# Nanobody replacements against a DUF309 protein

The target is a bacterial DUF309 domain-containing protein.

Target sequence: MDALPLALRQGVEEFNRAYFFEAHETLEDLWRETHGPLRTFYQGLIQLAVGFYHLTNGNRRGAQNLLAKGLDKLEGFLPRCQEIDVAALYRDTRHWLERVKAAAPQETLAVDPAQLPKISWVRGEQITV

Starting nanobody, numbered sequentially along the chain: QVQLQESGGGLVQAGGSLRLSCAASGSLIGVQVEGWYRQAPGKQRELVAAIFNNGDTLYANSVKGRFTISRDNAANTVYLQMNSLKPEDTAVYYCNVYIILPGNPSYDYWGQGTQVTVSS

Predicted starting complex, target first:
């Protein structure tokens, strides 16, 4: 029975409230103490938090760069990792990334924080059939 | 419960093509993403391609432009068309179906795997 780190739960809660700067700080503290493959998973989450921070502050190039890097790291953790629905987070974030990439240089992106991706918890089993 | 039946693997010469199939049956409510993973001897399993429930697709960089994932919803079957095969594509290929049900239990169903061997 594996207990999830408290810092992970806190970082996810902050992320879901669109407190992206706080989320990245919380997840960086977790990342610093993490070894092995999960270090990359947390780095991916951090990069999404920083990417959405940039997006909500109007830095589209920063958002594009960080969201892309975060998605690259999360690919290895599809579809689920650490009781997190990585598939949903990946899909929803990629949707935003493509929107940012497609926007004209002068276009103002309407960023409603309530419409940004959420990190969802799932309980899971792997089943070989 | 979900059952998966993989097929289409085999031995093929470099430059050749194969089509893998993953037929799913049972309770398929809540499918979020379906995918193909592969594992070569001595290596970790890696994502090859995925198709999400909204139709979006994702490909590993090493297979972009050569492999195509598709879904036939009427047959509950996911296909992986593999063209321009290289020896480095040699691996056991696994079908994966990811399901979330009400109340947030989730299930990762894996097939038994099908061997793909690409000779030089």
């Amino acid at each position: 029975m594996d207990a999830l780190p408290l810092a992970l739960r806190q970082g996810v809660e902050e992320f879901n409230r669109a407190y992206f700067f706080e989320a990245h700080e919380t997840l960086e503290d977790l990342w610093r103490e993490t070894h092995g493959p999960l270090r990359t998973f947390y780095q991916g989450l951090i990069q999404l938090a920083v990417g959405f921070y940039h997006l909500t502050n109007g830095n589209r190039r920063g958002a594009q760069n960080l969201l892309a890097k975060g998605l690259d790291k999360l690919e290895g953790f599809l579809p689920r990792c650490q009781e997190i629905d990585v598939a949903a987070l990946y899909r929803d974030t990629r949707h935003w990334l493509e929107r940012v990439k497609a926007a004209a240089p002068q276009e103002t992106l309407a960023v409603d924080p309530a419409q940004l991706p959420k990190i969802s918890w799932v309980r899971g089993e792997q089943i070989t059939v | 419960q979900v059952q998966l039946q993989e097929s289409g693997g085999g031995l093929v010469q470099a430059g050749g093509s194969l089509r893998l199939s993953c037929a799913a049956s049972g309770s398929l409510i809540g499918v979020q993403v379906e995918g193909w993973y592969r594992q070569a001897p001595g290596k970790q399993r890696e994502l090859v391609a995925a198709i999400f429930n909204n139709g979006d697709t994702l490909y590993a960089n090493s297979v972009k432009g050569r492999f195509t994932i598709s879904r036939d919803n009427a047959a509950n079957t996911v296909y992986l068309q593999m063209n321009s095969l290289k020896p480095e594509d040699t691996a056991v290929y696994y079908c994966n179906v990811y399901i979330i049900l009400p109340g947030n239990p989730s299930y990762d169903y894996w097939g038994q795997g099908t061997q793909v061997t690409v000779s030089s």

All structures and binding outcomes here are computer predictions, not measurements.

## Variant 1

How does P105L, in the binder's CDR3, alter the interaction with the target?

Result: The predicted interaction is greatly enhanced. P105 only grazes target R123, whereas leucine packs against it. Binder N104 also gains packing with target V122, though binder F52, N54 and I100 each lose some contact. Leucine's longer reach or freer backbone may help the loop settle along the target strand. This variant becomes the reference.

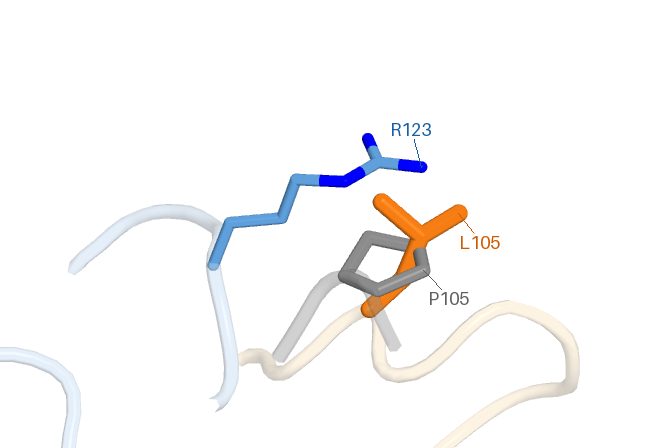
P105L beside target R123, with the old side chain gray, the new one orange and the target blue. Throughout, dashed lines are the polar contacts of just the one model drawn; the discussion ignores those that don't recur across predictions.

## Variant 2

Suppose N53D and L58V are introduced in CDR2. What happens to binding?

Result: Predicted binding increases. N53 hardly reaches target R91, but the negatively charged aspartate forms a salt bridge with it. V58 keeps leucine's contacts with target E75 and Y90. The charge pair is the likelier cause, although neither replacement is tested alone. Both enter the reference.

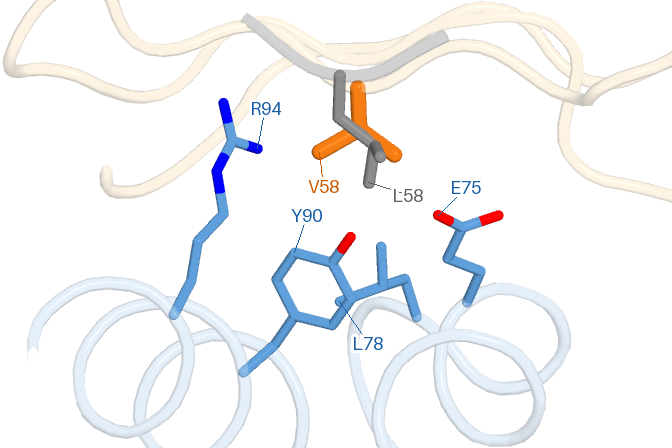
L58V with target E75, L78, Y90 and R94.

## Variant 3

What do V58E in CDR2 and N96W in CDR3 do to the strength of the complex?

Result: They are predicted to weaken it severely, leaving no reliable pose. In the reference, V58 rests against target E75 and Y90, and N96 brushes target P79. Glutamate may repel E75, or tryptophan may be too large to fit. Neither is kept.

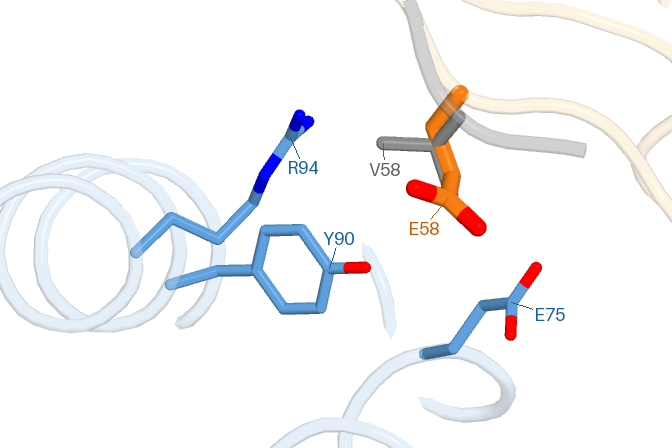
V58E with target E75, Y90 and R94.

## Variant 4

How does L105I, in CDR3, alter the interaction?

Result: The modelled interaction is essentially unaltered. In this comparison both leucine and isoleucine touch target R123 only lightly, so their different branching seems to matter little. The reference keeps L105.

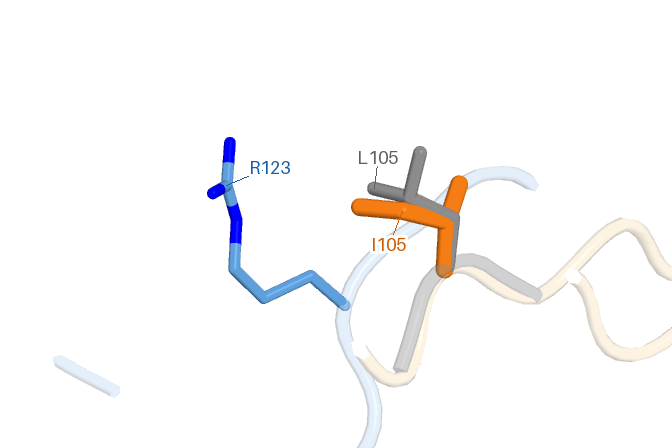
L105I beside target R123.

## Variant 5

If D53R in CDR2 accompanies N104D and Y107D in CDR3, what happens to binding?

Result: Predicted binding decreases sharply, and the binder cannot be placed with confidence. Arginine puts a like charge where D53 pairs with target R91. The aspartates bring charge to positions that pack against target V122 and I127, and the second also removes an aromatic ring. Any of these could contribute, and the reference stands.

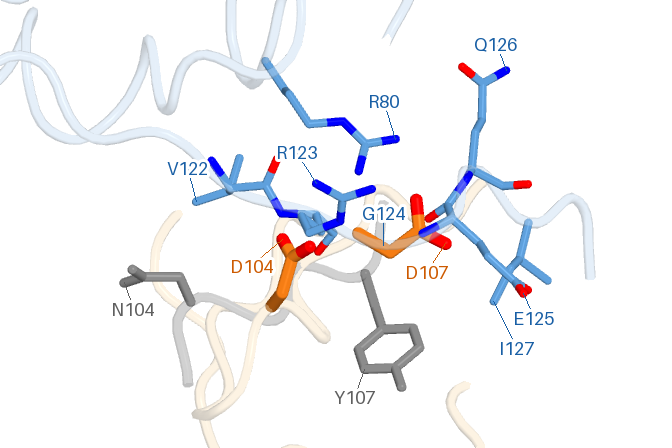
N104D and Y107D, laid onto the reference pose, with target R80 and V122 through I127.

## Variant 6

What do V58L in CDR2, with N104W and S106Q in CDR3, do to the strength of the complex?

Result: They weaken the modelled complex greatly, and its arrangement becomes uncertain. V58L restores a residue already tolerated, so suspicion falls on CDR3. There, the reference's N104 and S106 lie against target V122 and hydrogen-bond to the backbone of target R123. Larger side chains might disrupt that close pairing. The reference is unchanged.

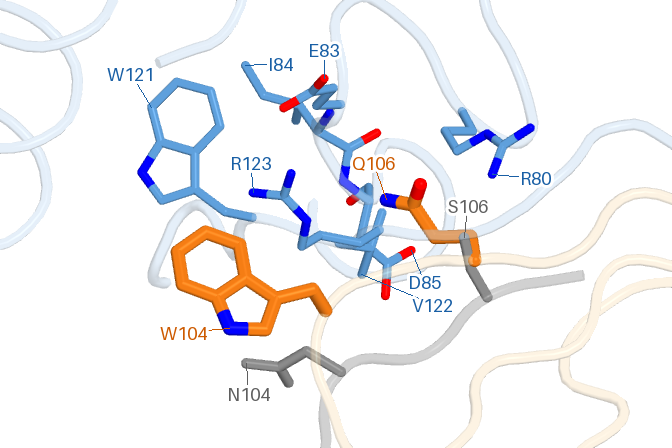
S106Q and N104W, laid onto the reference pose, near target R80, D85, W121, V122 and R123.

## Variant 7

How do Y98L and N104L, both in CDR3, alter the interaction?

Result: The predicted interaction is much diminished, with no dependable pose. In the reference, Y98 covers target P79, R80, D85 and A87 and hydrogen-bonds to D85. Leucine offers neither the ring nor the hydroxyl, a plausible cost, though N104L beside target V122 may share the blame. Both are discarded.

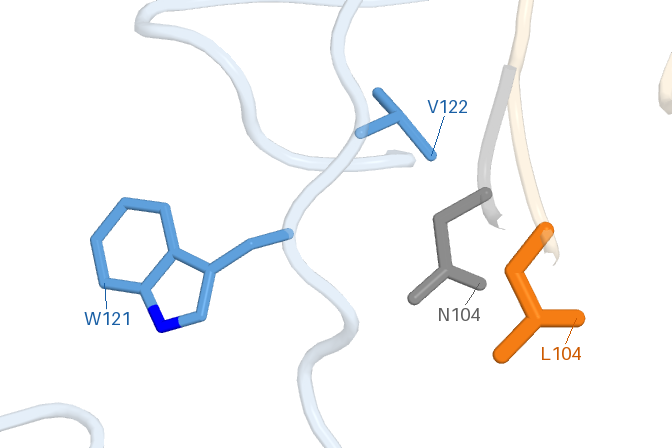
N104L, laid onto the reference pose, with target W121 and V122.

## Variant 8

Suppose Q32D in CDR1 is combined with S106Q and D108T in CDR3. What happens to binding?

Result: Binding is expected to fall steeply, and no trustworthy pose emerges. In the reference, Q32 just reaches target R91, while S106 and D108 pair through their backbones with the target strand from R123 to I127. Glutamine at 106 again coincides with a large loss, hinting at crowding without proving it. None is carried forward.

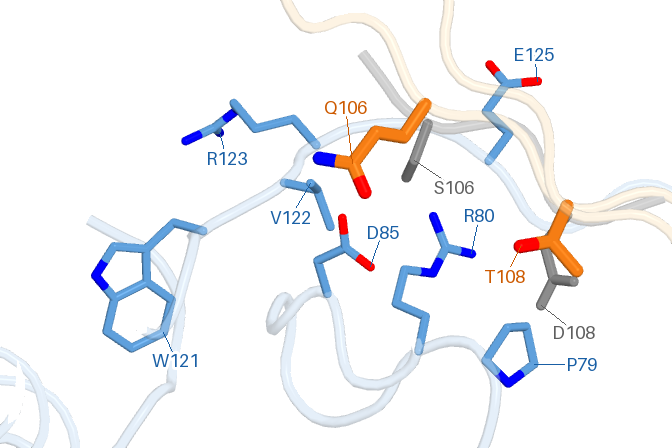
S106Q and D108T, laid onto the reference pose, near target P79, R80, V122, R123 and E125.

## Variant 9

What do V33Y, V58A and Y98L, one in each CDR, do to the strength of the complex?

Result: They are predicted to weaken it greatly. Y33 packs against target L78, P79 and A87, where valine makes little contact. However, A58 loses target E75, and L98 retains only target P79, giving up the rest of tyrosine's packing and its bond to D85. These losses probably outweigh the gain, and the reference stays.

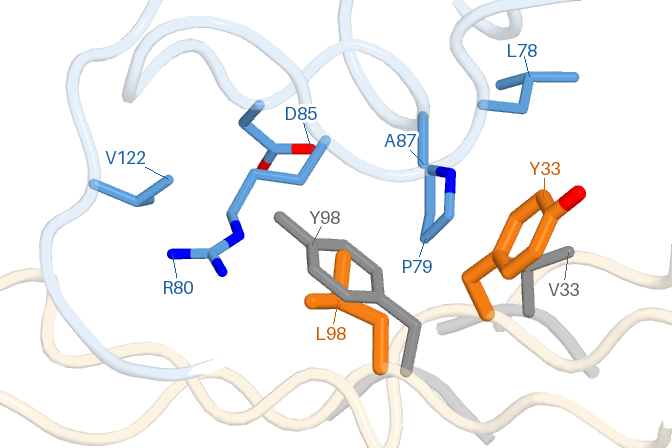
Y98L and V33Y with target L78, P79, R80, D85 and A87.

## Variant 10

How do N96A, N104V and D108Y, all in CDR3, alter the interaction?

Result: The computed interaction is strongly diminished. The backbone bonds at 104 and 108 survive, and Y108 adds packing with target P79. But A96 has no stable target contact, V104 lacks asparagine's packing with target V122, and binder Y98 loses its hold on target D85. That indirect disturbance may matter, though it cannot be assigned to one replacement. All are dropped.

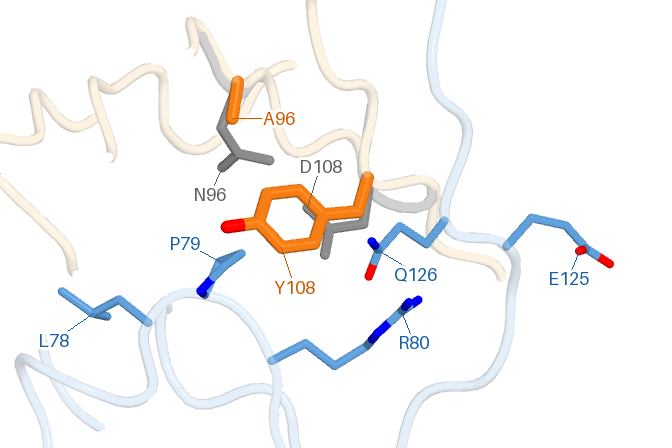
D108Y and N96A with target L78, P79, R80, E125 and Q126.

## Variant 11

If D53E and Y59F in CDR2 are made with S106D in CDR3, what happens to binding?

Result: Predicted binding drops sharply, with the pose unresolved. Glutamate keeps the charge that pairs with target R91 but changes its reach, and Y59 has only a glancing contact with target E75 to lose. Aspartate at 106 may sit poorly against the target backbone despite nearby target R80, but the cause remains open. The reference is retained.

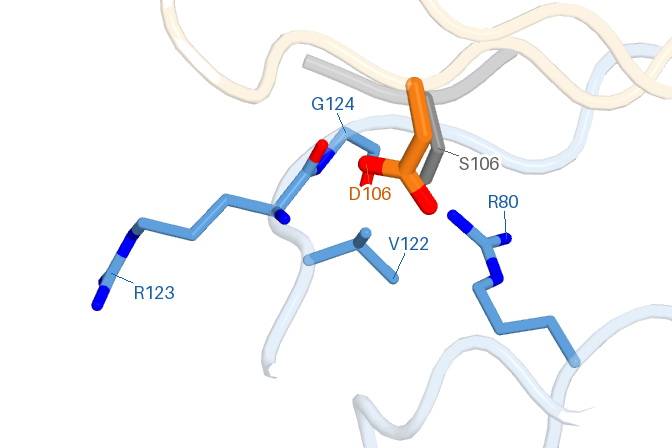
S106D, laid onto the reference pose, with target R80, V122, R123 and G124.

## Variant 12

What do Y98K and Y107L, in CDR3, do to the strength of the complex?

Result: They greatly weaken it in the prediction, which yields no reliable placement. Both remove aromatic rings, one from the target patch around P79 and D85, the other from target I127. Lysine could in principle pair with D85, but probably cannot match tyrosine's broad packing. Both tyrosines stay.

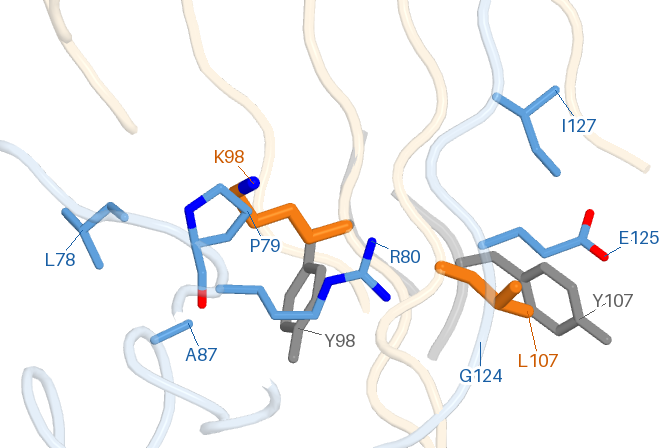
Y98K and Y107L, laid onto the reference pose, near target P79, R80, A87, E125 and I127.

## Variant 13

How does S106V, in CDR3, alter the interaction?

Result: The predicted interaction stays about the same. Valine gives up serine's side-chain hydrogen bonds to target R80 and R123, along with the backbone bond to target E125. It keeps the backbone pairing with R123 and packs against target R80, V122 and G124. Added packing appears to compensate, so the hydroxyl seems dispensable. The reference keeps S106.

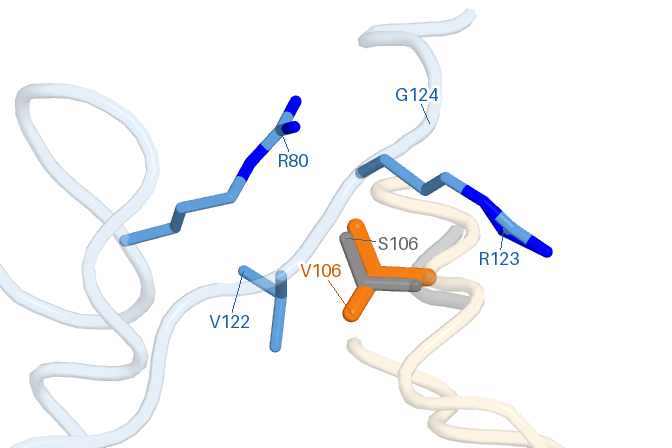
S106V with target R80, V122, R123 and G124.

## Variant 14

Suppose V33M in CDR1, D56S in CDR2 and D108A in CDR3 are introduced. What happens to binding?

Result: Predicted binding increases. V33 scarcely meets the target, whereas the longer, flexible methionine packs against its nonpolar L78, P79 and A87. S56 loses a faint contact with target R94. A108 preserves the backbone bonds to target E125 and I127 while removing a negative charge near E125. Better packing and less repulsion are both plausible, but cannot be separated. All three replacements enter the reference.

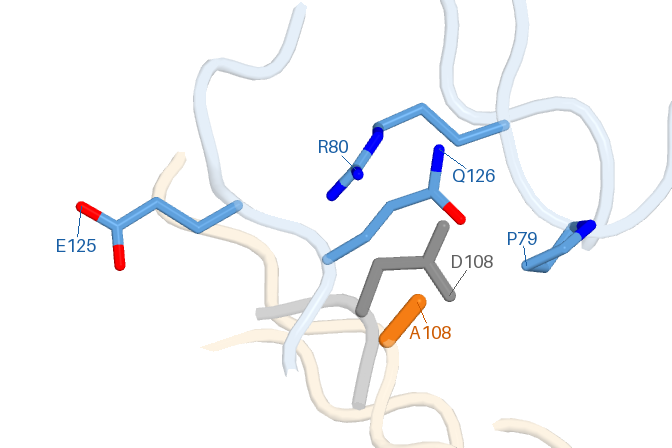
D108A with target P79, R80, E125 and Q126.

## Variant 15

What does F52V, in CDR2, do to the strength of the complex?

Result: It weakens the predicted complex severely. The F52 ring packs against target L78, A87, Y90 and R91, while valine only skims the last three. Because this replacement comes alone, the loss belongs to position 52, most likely because valine is too short to cover the patch. F52 stays.

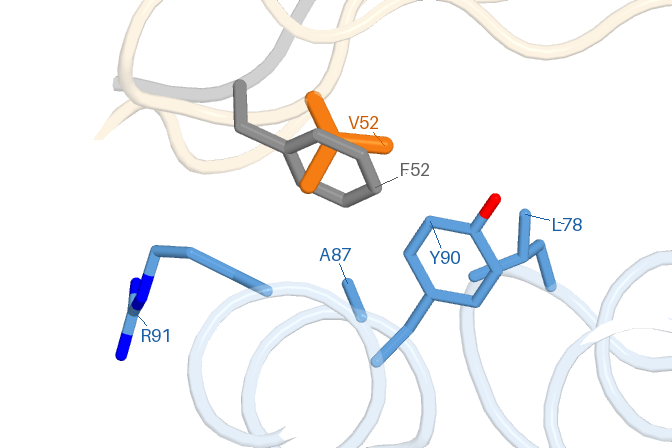
F52V with target L78, A87, Y90 and R91.

## Variant 16

How do F52Y in CDR2, with N104K and S106G in CDR3, alter the interaction?

Result: The modelled interaction is greatly diminished, and the pose is uncertain. Tyrosine adds a hydroxyl where F52 nestles by target L78 and Y90. Lysine brings positive charge near target R123, and glycine may loosen the strand pairing. Their separate effects are unknown, and the reference holds.

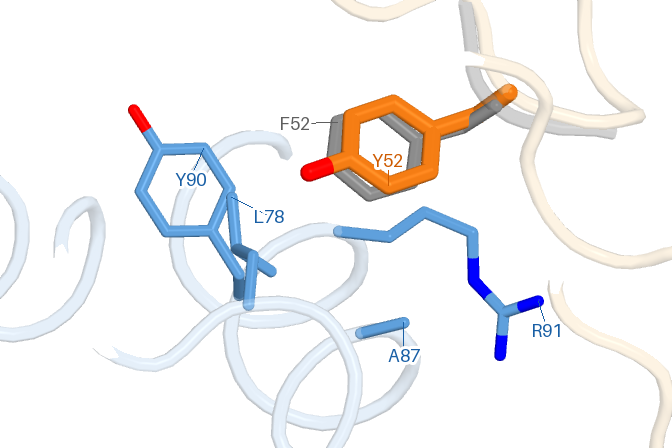
F52Y, laid onto the reference pose, with target L78, A87, Y90 and R91.

## What the target wants from a binder

The best design is variant 14, predicted to bind far better than the start. It carries V33M, N53D, D56S, L58V, P105L and D108A.

Final sequence: QVQLQESGGGLVQAGGSLRLSCAASGSLIGVQMEGWYRQAPGKQRELVAAIFDNGSTVYANSVKGRFTISRDNAANTVYLQMNSLKPEDTAVYYCNVYIILPGNLSYAYWGQGTQVTVSS

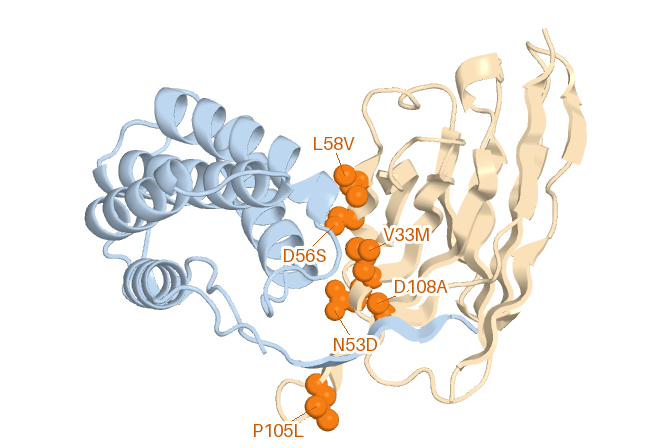
The final complex, with the target pale blue, the binder pale orange and side chains that differ from the start as orange spheres.

The predictions favor a binder whose CDR3 and adjoining framework pair backbone to backbone with the target from R123 to V129. Along this stretch they favor leucine or isoleucine over proline at binder position 105, accept compact serine or valine at 106, and need no acid at 108.

Beside that strand, the favored design covers target L78, P79, A87 and Y90 with hydrophobic and aromatic side chains. The evidence is clearest for binder F52. Binder Y98, which also bonds to target D85, and M33 are supported only by combined replacements, as is an acidic D53 opposite target R91.

The predictions argue against shrinking F52. Less certainly, since these changes never come alone, they disfavor removing the binder's rings at 98 and 107, replacing N104, putting glutamine, aspartate or glycine at 106, and setting like charges opposite target E75 or R91.